Engineer: The target is a bacterial HTH cro/C1-type domain-containing protein, and the binder is an antibody Fv.

Target sequence: MKNSIKVERARHDLTQEALAERLGVSRQTINSMEKGKYVPSTVLALKLADVFGVGVEALFALEESDWQKG

Starting design: VH: EVQLVQSGAEVKKPGASVKVSCKASGYTFTDYGMHWVRQAPGQGLEWIGGIYLSADITKYRQKFQGRVTMTADTSTSTVYMELSSLRSEDTAVYYCARSLGLPTPSSSVADFGVWGQGTLVTVSS VL: DVQVTQSPSSLSASVGDRVTITCRSSQSLYTRFLGNKLSWYLHKPGKAPQLLIYEASNRASGVPDRFSGSGSGTDFTLTISSLQPEDFATYYCMQYYDWPYTFGQGTKVEIK

The predicted pose of the binder on its target:
């Protein structure tokens, strides 16, 4: 799954720590999501979209490999 | 103490390039973006662009696209801005500024809004 | 591009005066959880700009409480409740809602 969290965070001039605090997660969780190593829950994904003021589909997109993992 | 120290003043001819350095200290260099802002004589402040190290993103204002390059050297905690094809209207004081960043609700850890001392670049024939 | 316009371009005031400066954006700068993406700066000749206010209304660390910011959406105000000698400077608003970030044209506050 692709995400635009890095782009939106940069657009709003946020550090990973600042975004993490607004979402109630660790900075390491933000970093892992940005690197694609952690797929957020539906709730966390909706929170991220809401924080940035964008639709969830503007923030996350499926990749071909996502269909292969089941 | 968070500090940004810029390279010294430069005098250039039209058509040349200039590379201004901004050395950071007192914070985790890769956690914050670095912005470049200039002020031409008698003019206001103008954002040139920023390099967002933690996001691996570089963004330039469109009027500078193709003439400006921003890079970083993490081993020396230094950001560079290179402006090519200089014109007389590029005469300005150039500032680096650390990302504006938002303080956390715990304001005791927030440190942002730090500016370099400025670098005068004069472009004259 | 999002534009911000300041008013007035300059003003004359005395020490102790209340000063207000306005900043108007070409579009809303409001985000529900990140607030209004507008900051205010003080700039004196020969010195670097200094951040005063971020998110429209939050004072930066070390900024005296005589500086306050207000407004939301498109209309913003910087207020200096009692002008001090060190406050004679040029003031800028900046929007950071979207790239490119843009500054207002500046407001010069001069001694009367």
């Amino acid at each position: 799954m692709k995400n635009s969290i890095k782009v939106e965070r940069a657009r709003h001039d946020l550090t990973q720590e600042a975004l993490a605090e607004r979402l109630g997660v660790s900075r390491q969780t933000i970093n892992s999501m940005e690197k694609g190593k952690y797929v957020p829950s539906t709730v966390l994904a909706l929170k991220l979209a809401d924080v940035f003021g964008v639709g969830v589909e503007a923030l996350f997109a499926l990749e071909e490999s996502d269909w292969q993992k089941g | 103490e968070v500090q940004l120290v810029q390279s010294g003043a430069e005098v250039k001819k039209p058509g040349a390039s200039v590379k201004v350095s901004c050395k950071a200290s007192g914070y985790t260099f890769t956690d914050y973006g670095m912005h470049w802002v200039r002020q031409a004589p008698g003019q206001g402040l103008e954002w040139i662009g920023g390099i967002y190290l933690s996001a691996d993103i570089t963004k330039y204002r469109q009027k500078f696209q193709g003439r400006v390059t921003m890079t970083a050297d993490t081993s020396t905690s230094t950001v560079y801005m290179e402006l090519s094809s200089l014109r007389s209207e590029d005469t300005a004081v150039y500032y680096c500024a650390r990302s504006l960043g938002l303080p956390t609700p715990s304001s005791s850890v927030a440190d942002f809004g730090v500016w370099g001392q400025g670098t005068l670049v004069t472009v004259s024939s | 591009d999002v534009q911000v316009t300041q008013s007035p371009s300059s003003l004359s005031a005395s020490v102790g005066d209340r000063v207000t400066i306005t900043c108007r954006s070409s579009q809303s700068l409001y985000t529900r959880f990140l607030g209004n993406k507008l900051s205010w700066y003080l700039h004196k000749p020969g010195k670097a700009p200094q951040l005063l206010i971020y998110e429209a209304s939050n004072r930066a660390s070390g900024v005296p409480d005589r500086f306050s910011g207000s407004g939301s959406g498109t209309d913003f105000t910087l207020t200096i409740s009692s002008l001090q000698p060190e406050d004679f400077a040029t003031y800028y608003c900046m929007q950071y809602y979207d790239w490119p970030y843009t500054f207002g044209q500046g407001t010069k506050v001069e001694i009367k």

How does this design sit on the target?

Analyst: It has no reliable placement, so no contacts can be assigned to it. Every structure here is a computed model, and every binding outcome is predicted from those models rather than measured. Numbering runs sequentially along each chain.

Engineer: The first step pairs VH S99Y with VL W99M. What happens?

Analyst: Predicted affinity decreases. CDR-H3 gains a bulky ring, while CDR-L3 trades one for a flexible chain. Neither design has a dependable pose, so contacts cannot explain the drop. The starting design remains the current lead.

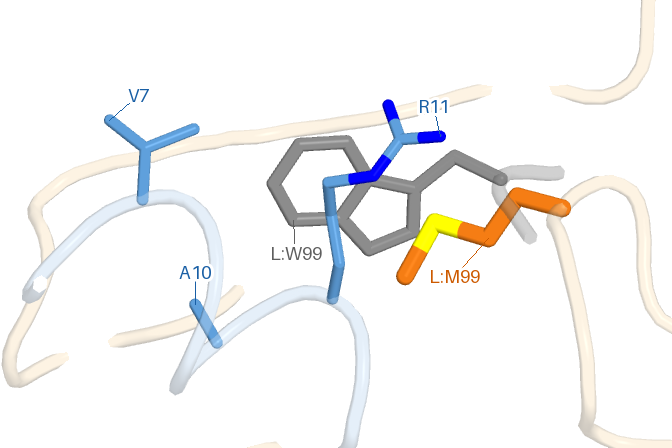
VL W99M is shown near target V7, A10 and R11, with the old side chain gray, the new one orange and target residues blue. These views use one predicted model apiece and draw its polar contacts as dashes; the text counts only contacts that most of the models share.

Engineer: What about VL K37F, in CDR-L1?

Analyst: Predicted binding is essentially unchanged. Replacing a positive charge with an aromatic ring leaves the placement uncertain, and the edit is not kept.

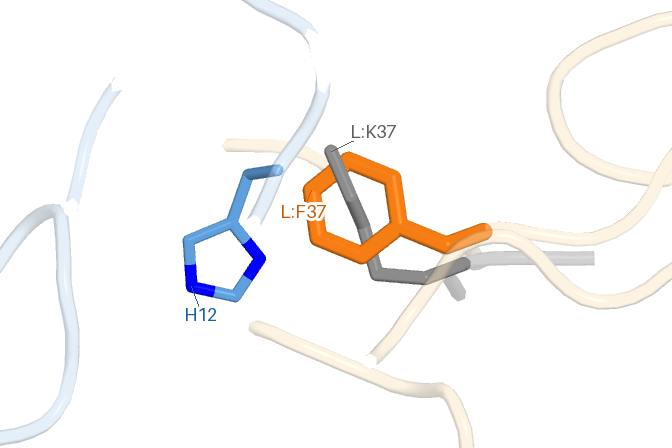
VL K37F is shown with target H12.

Engineer: And VH I57M with VH T104V?

Analyst: The pair scores about level with the current lead and is set aside. The CDR-H2 position stays hydrophobic, and CDR-H3 swaps a hydroxyl for a methyl, with no clear binding mode emerging.

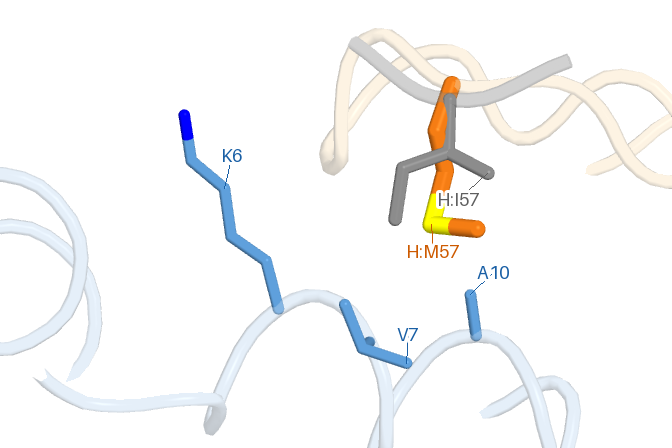
VH I57M appears beside target K6, V7 and A10.

Engineer: How do VL F33Y and VL E55Q fare together?

Analyst: Predicted affinity holds roughly steady. They add a hydroxyl in CDR-L1 and remove a negative charge in CDR-L2, but the pose stays unresolved, and neither carries forward.

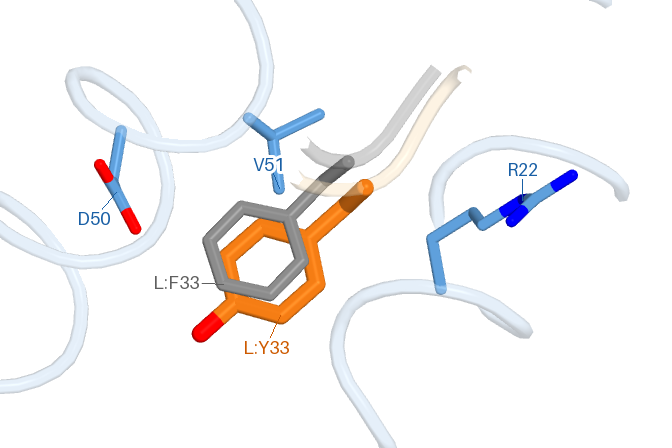
VL F33Y is drawn with target R22, D50 and V51.

Engineer: The next step combines VH S54V and VH L102I.

Analyst: That variant is expected to be a weaker binder and is dropped. It puts beta-branched hydrophobic residues into CDR-H2 and CDR-H3, though without a trustworthy pose the cause stays open.

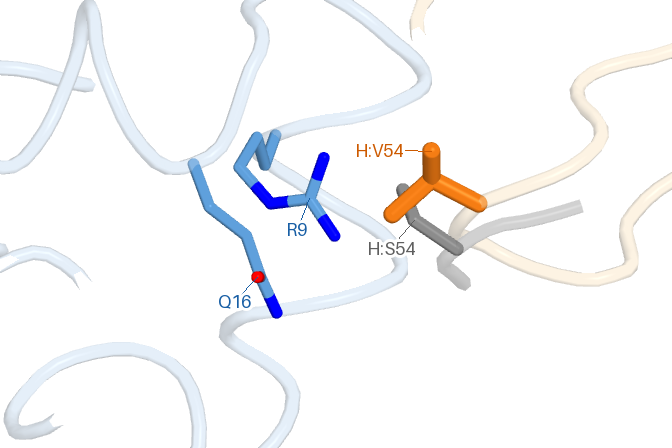
VH S54V is shown near target R9 and Q16.

Engineer: What does VH S54Q do alongside VL W99Y?

Analyst: Predicted binding is reduced, so the current lead stands. CDR-H2 gets a longer neutral side chain and CDR-L3 a smaller aromatic one. Both steps replacing VL W99 lose ground, which may mean the tryptophan matters, but each includes another edit and neither has a settled pose.

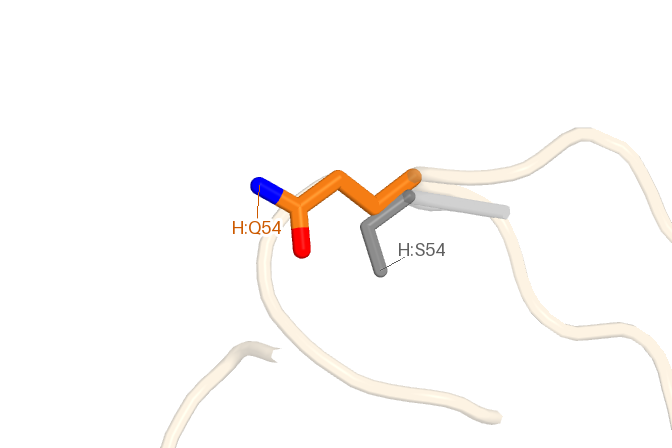
VH S54Q is shown with the earlier binder overlaid on the variant's pose.

Engineer: And VH L102D with VL D98E?

Analyst: Predicted affinity falls, and both are discarded. CDR-H3 gains an acid, and the acid in CDR-L3 grows by one carbon. There is still no reliable interface to interpret.

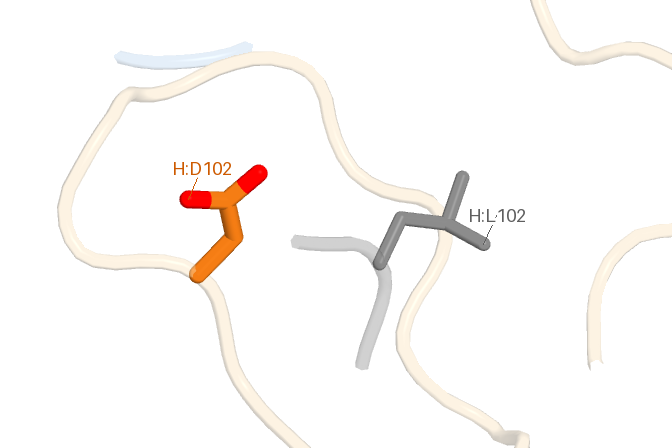
VH L102D is shown with the earlier binder superimposed on the variant's pose.

Engineer: What comes of VH S54D with VH L102S?

Analyst: Predicted affinity rises sharply, and this becomes the current lead. The Fv now adopts a well-defined pose. VH D54 forms a salt bridge and a backbone hydrogen bond with target R9, while VH S102 just grazes target H12, D13 and L14.

Charge pairing is a plausible explanation, since serine, valine and glutamine at VH 54 cannot offer arginine a negative partner. A small neutral residue may also fit better at VH 102. The edits arrive together, so neither can take the credit alone.

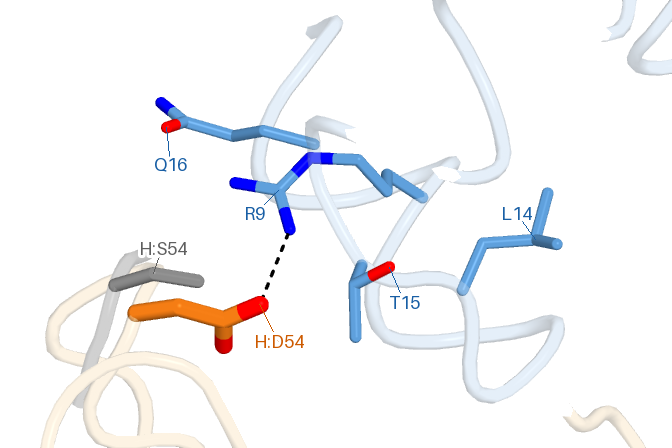
VH S54D appears with target R9, L14, T15 and Q16.

Engineer: From that design, what do VH I57D and VH P105N do?

Analyst: The variant scores far below the current lead and is rejected. Beforehand, VH I57 rests against target K6 and V7, and VH P105 in CDR-H3 lies against target A18 and E21. Afterward, the defined pose is gone. Polar replacements probably suit these packing sites poorly, and losing proline may loosen the loop, but the effects cannot be separated.

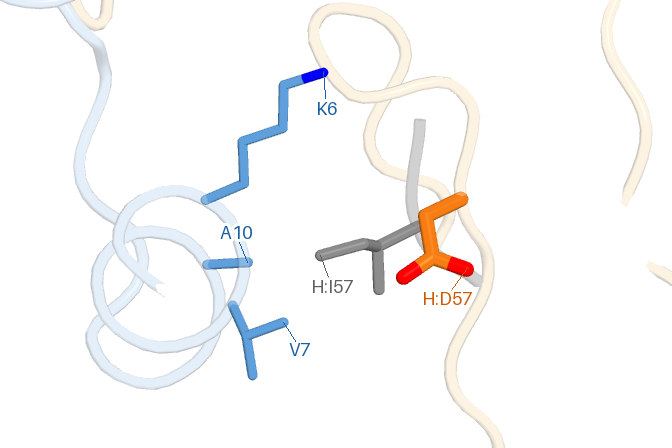
VH I57D is shown near target K6, V7 and A10, with the variant overlaid on the earlier design's pose.

Engineer: How about VH A55I plus VH S99G?

Analyst: Predicted binding is greatly reduced, so neither is kept. In the current lead, VH A55 in CDR-H2 sits against target K6, and VH S99 lightly touches target D13. The variant has no dependable placement. Isoleucine may crowd a space that fits alanine, or glycine may make CDR-H3 too flexible.

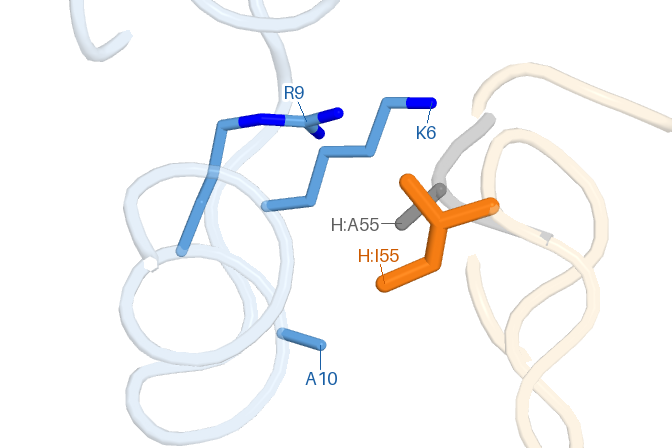
VH A55I is drawn beside target K6, R9 and A10.

Engineer: What happens with VH S102G alone?

Analyst: Predicted affinity decreases, and serine stays. Its light contacts with target H12, D13 and L14 give way to no consistent contact for glycine. VH S99 gains a hydrogen bond to target D13, but VL Y97 loses its backbone hydrogen bond to target H12. This single edit suggests that serine contributes more than its faint contacts imply, perhaps by shaping the loop.

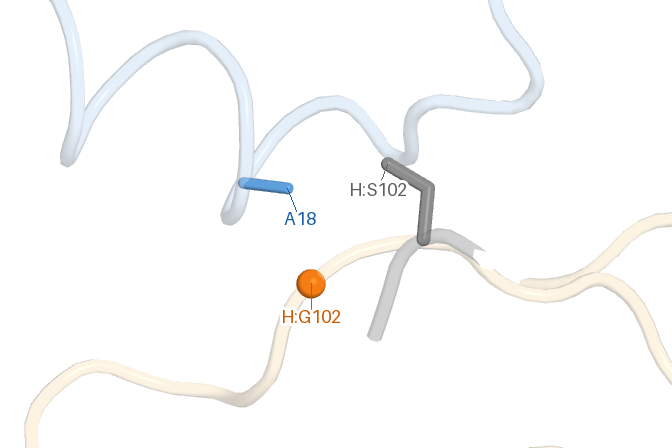
VH S102G is shown near target A18, with the earlier binder overlaid on the variant's pose.

Engineer: And VL R32H together with VL Y97E?

Analyst: This is expected to be a weaker binder than the current lead, which is retained. In CDR-L1, the salt bridge from VL R32 to target D50 becomes simple packing, as fits a shorter, mostly neutral histidine. In CDR-L3, VL E97 only brushes target R11 and H12, without the backbone hydrogen bond that tyrosine makes. VL L34 also loses its packing against target R22. New hydrogen bonds from VH S99 to target D13 and from VL K37 to the backbone of target H12 apparently do not compensate.

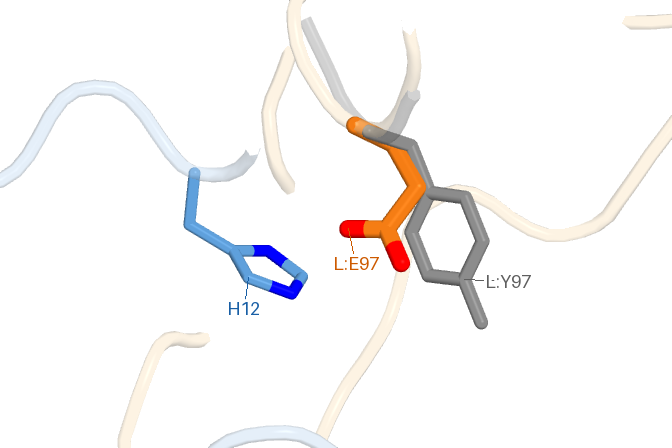
VL Y97E appears with target H12.

Engineer: What about VH L100P with VH S102L?

Analyst: Predicted affinity falls, and the pair is dropped. VH L100 in CDR-H3 makes a backbone hydrogen bond to target D13, whereas proline hardly reaches that residue. Proline lacks an amide hydrogen and restricts the backbone, either of which could explain the lost bond. Leucine at VH 102 skims target A18 instead of H12, D13 and L14. The VH S99 and VL K37 hydrogen bonds from the previous step appear here too, again without a net gain.

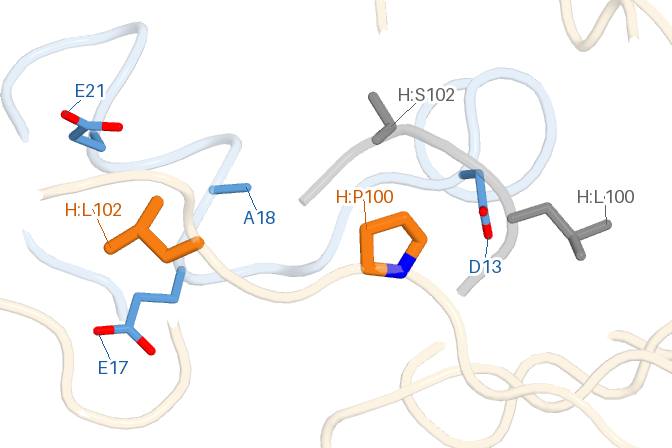
VH L100P and S102L are shown near target D13, E17, A18 and E21, with the earlier binder overlaid on the variant's pose.

Engineer: How do VH I57L and VL F33L fare?

Analyst: Predicted binding is improved, and both edits join the current lead. VH L57 lies against target V7 and A10, where isoleucine meets K6 and V7. VL L33 keeps phenylalanine's contact with target V51 and adds target L23. Both sites stay hydrophobic, so a better shape match is a reasonable inference, though either edit could be responsible.

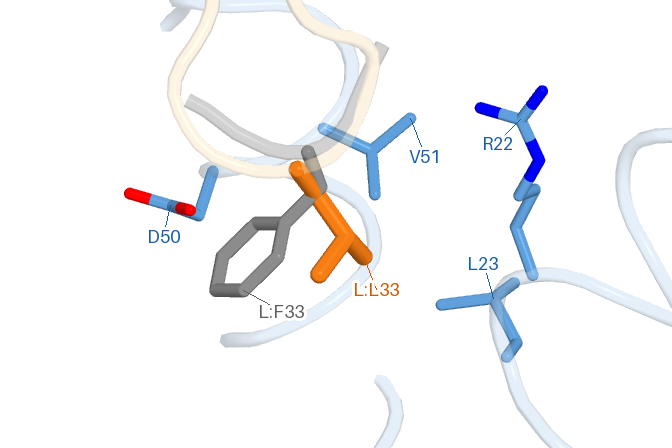
VL F33L is drawn with target R22, L23, D50 and V51.

Engineer: And VL T31M, in CDR-L1?

Analyst: Predicted affinity increases, and the edit is kept. Threonine makes only glancing contact with target V51, while methionine nestles against target H12 and F52. Its longer, flexible side chain probably reaches rings that threonine cannot, and sulfur interacts well with aromatic groups. VL L34 also gains a backbone hydrogen bond to target R22, and VL Y101 gains packing against target R11, so part of the benefit may be indirect.

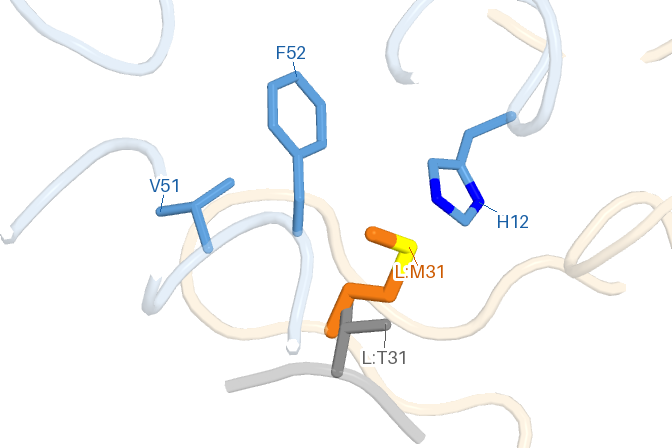
VL T31M is shown beside target H12, V51 and F52.

Engineer: Which design is best overall?

Analyst: The one carrying VH S54D, I57L and L102S with VL T31M and F33L. It scores far above the starting design, and its interface is modeled with confidence.

Final design: VH: EVQLVQSGAEVKKPGASVKVSCKASGYTFTDYGMHWVRQAPGQGLEWIGGIYLDADLTKYRQKFQGRVTMTADTSTSTVYMELSSLRSEDTAVYYCARSLGSPTPSSSVADFGVWGQGTLVTVSS VL: DVQVTQSPSSLSASVGDRVTITCRSSQSLYMRLLGNKLSWYLHKPGKAPQLLIYEASNRASGVPDRFSGSGSGTDFTLTISSLQPEDFATYYCMQYYDWPYTFGQGTKVEIK

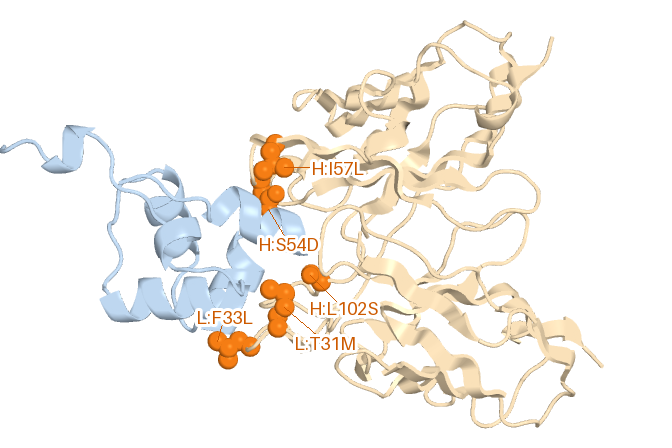
The whole final complex shows the target in pale blue and the binder in pale orange, with side chains that differ from the start as orange spheres.

Engineer: So what does this target want from a binder?

Analyst: The predictions favor hydrogen bonds to the target loop around D13, with charge pairs and hydrophobic packing on the flanking helices. In the final model, VH H35, L100 and S102 and VL Y101 all hydrogen-bond with target D13, while VL Y97 bonds with target H12.

Acidic side chains meet the target's arginines: VH D54 pairs with R9, VH D31 with R27, VL E55 with R22 and VL D98 with R11. VL R32 supplies the positive partner for target D50. No step isolates any of these pairs.

For packing, the models favor methionine at VL 31, leucines at VH 57 and VL 33, and keeping VL W99 against target V7, A10 and R11. Methionine over threonine at VL 31 and serine over glycine at VH 102 have the clearest support, because single edits test them.

With less certainty, the paired edits argue against an acid at VH 57 or VL 97, bulk at VH 55, proline at VH 100, and replacing VH S99, VH P105 or VL R32. A hydrogen bond gained elsewhere does not necessarily raise predicted affinity when established contacts are lost.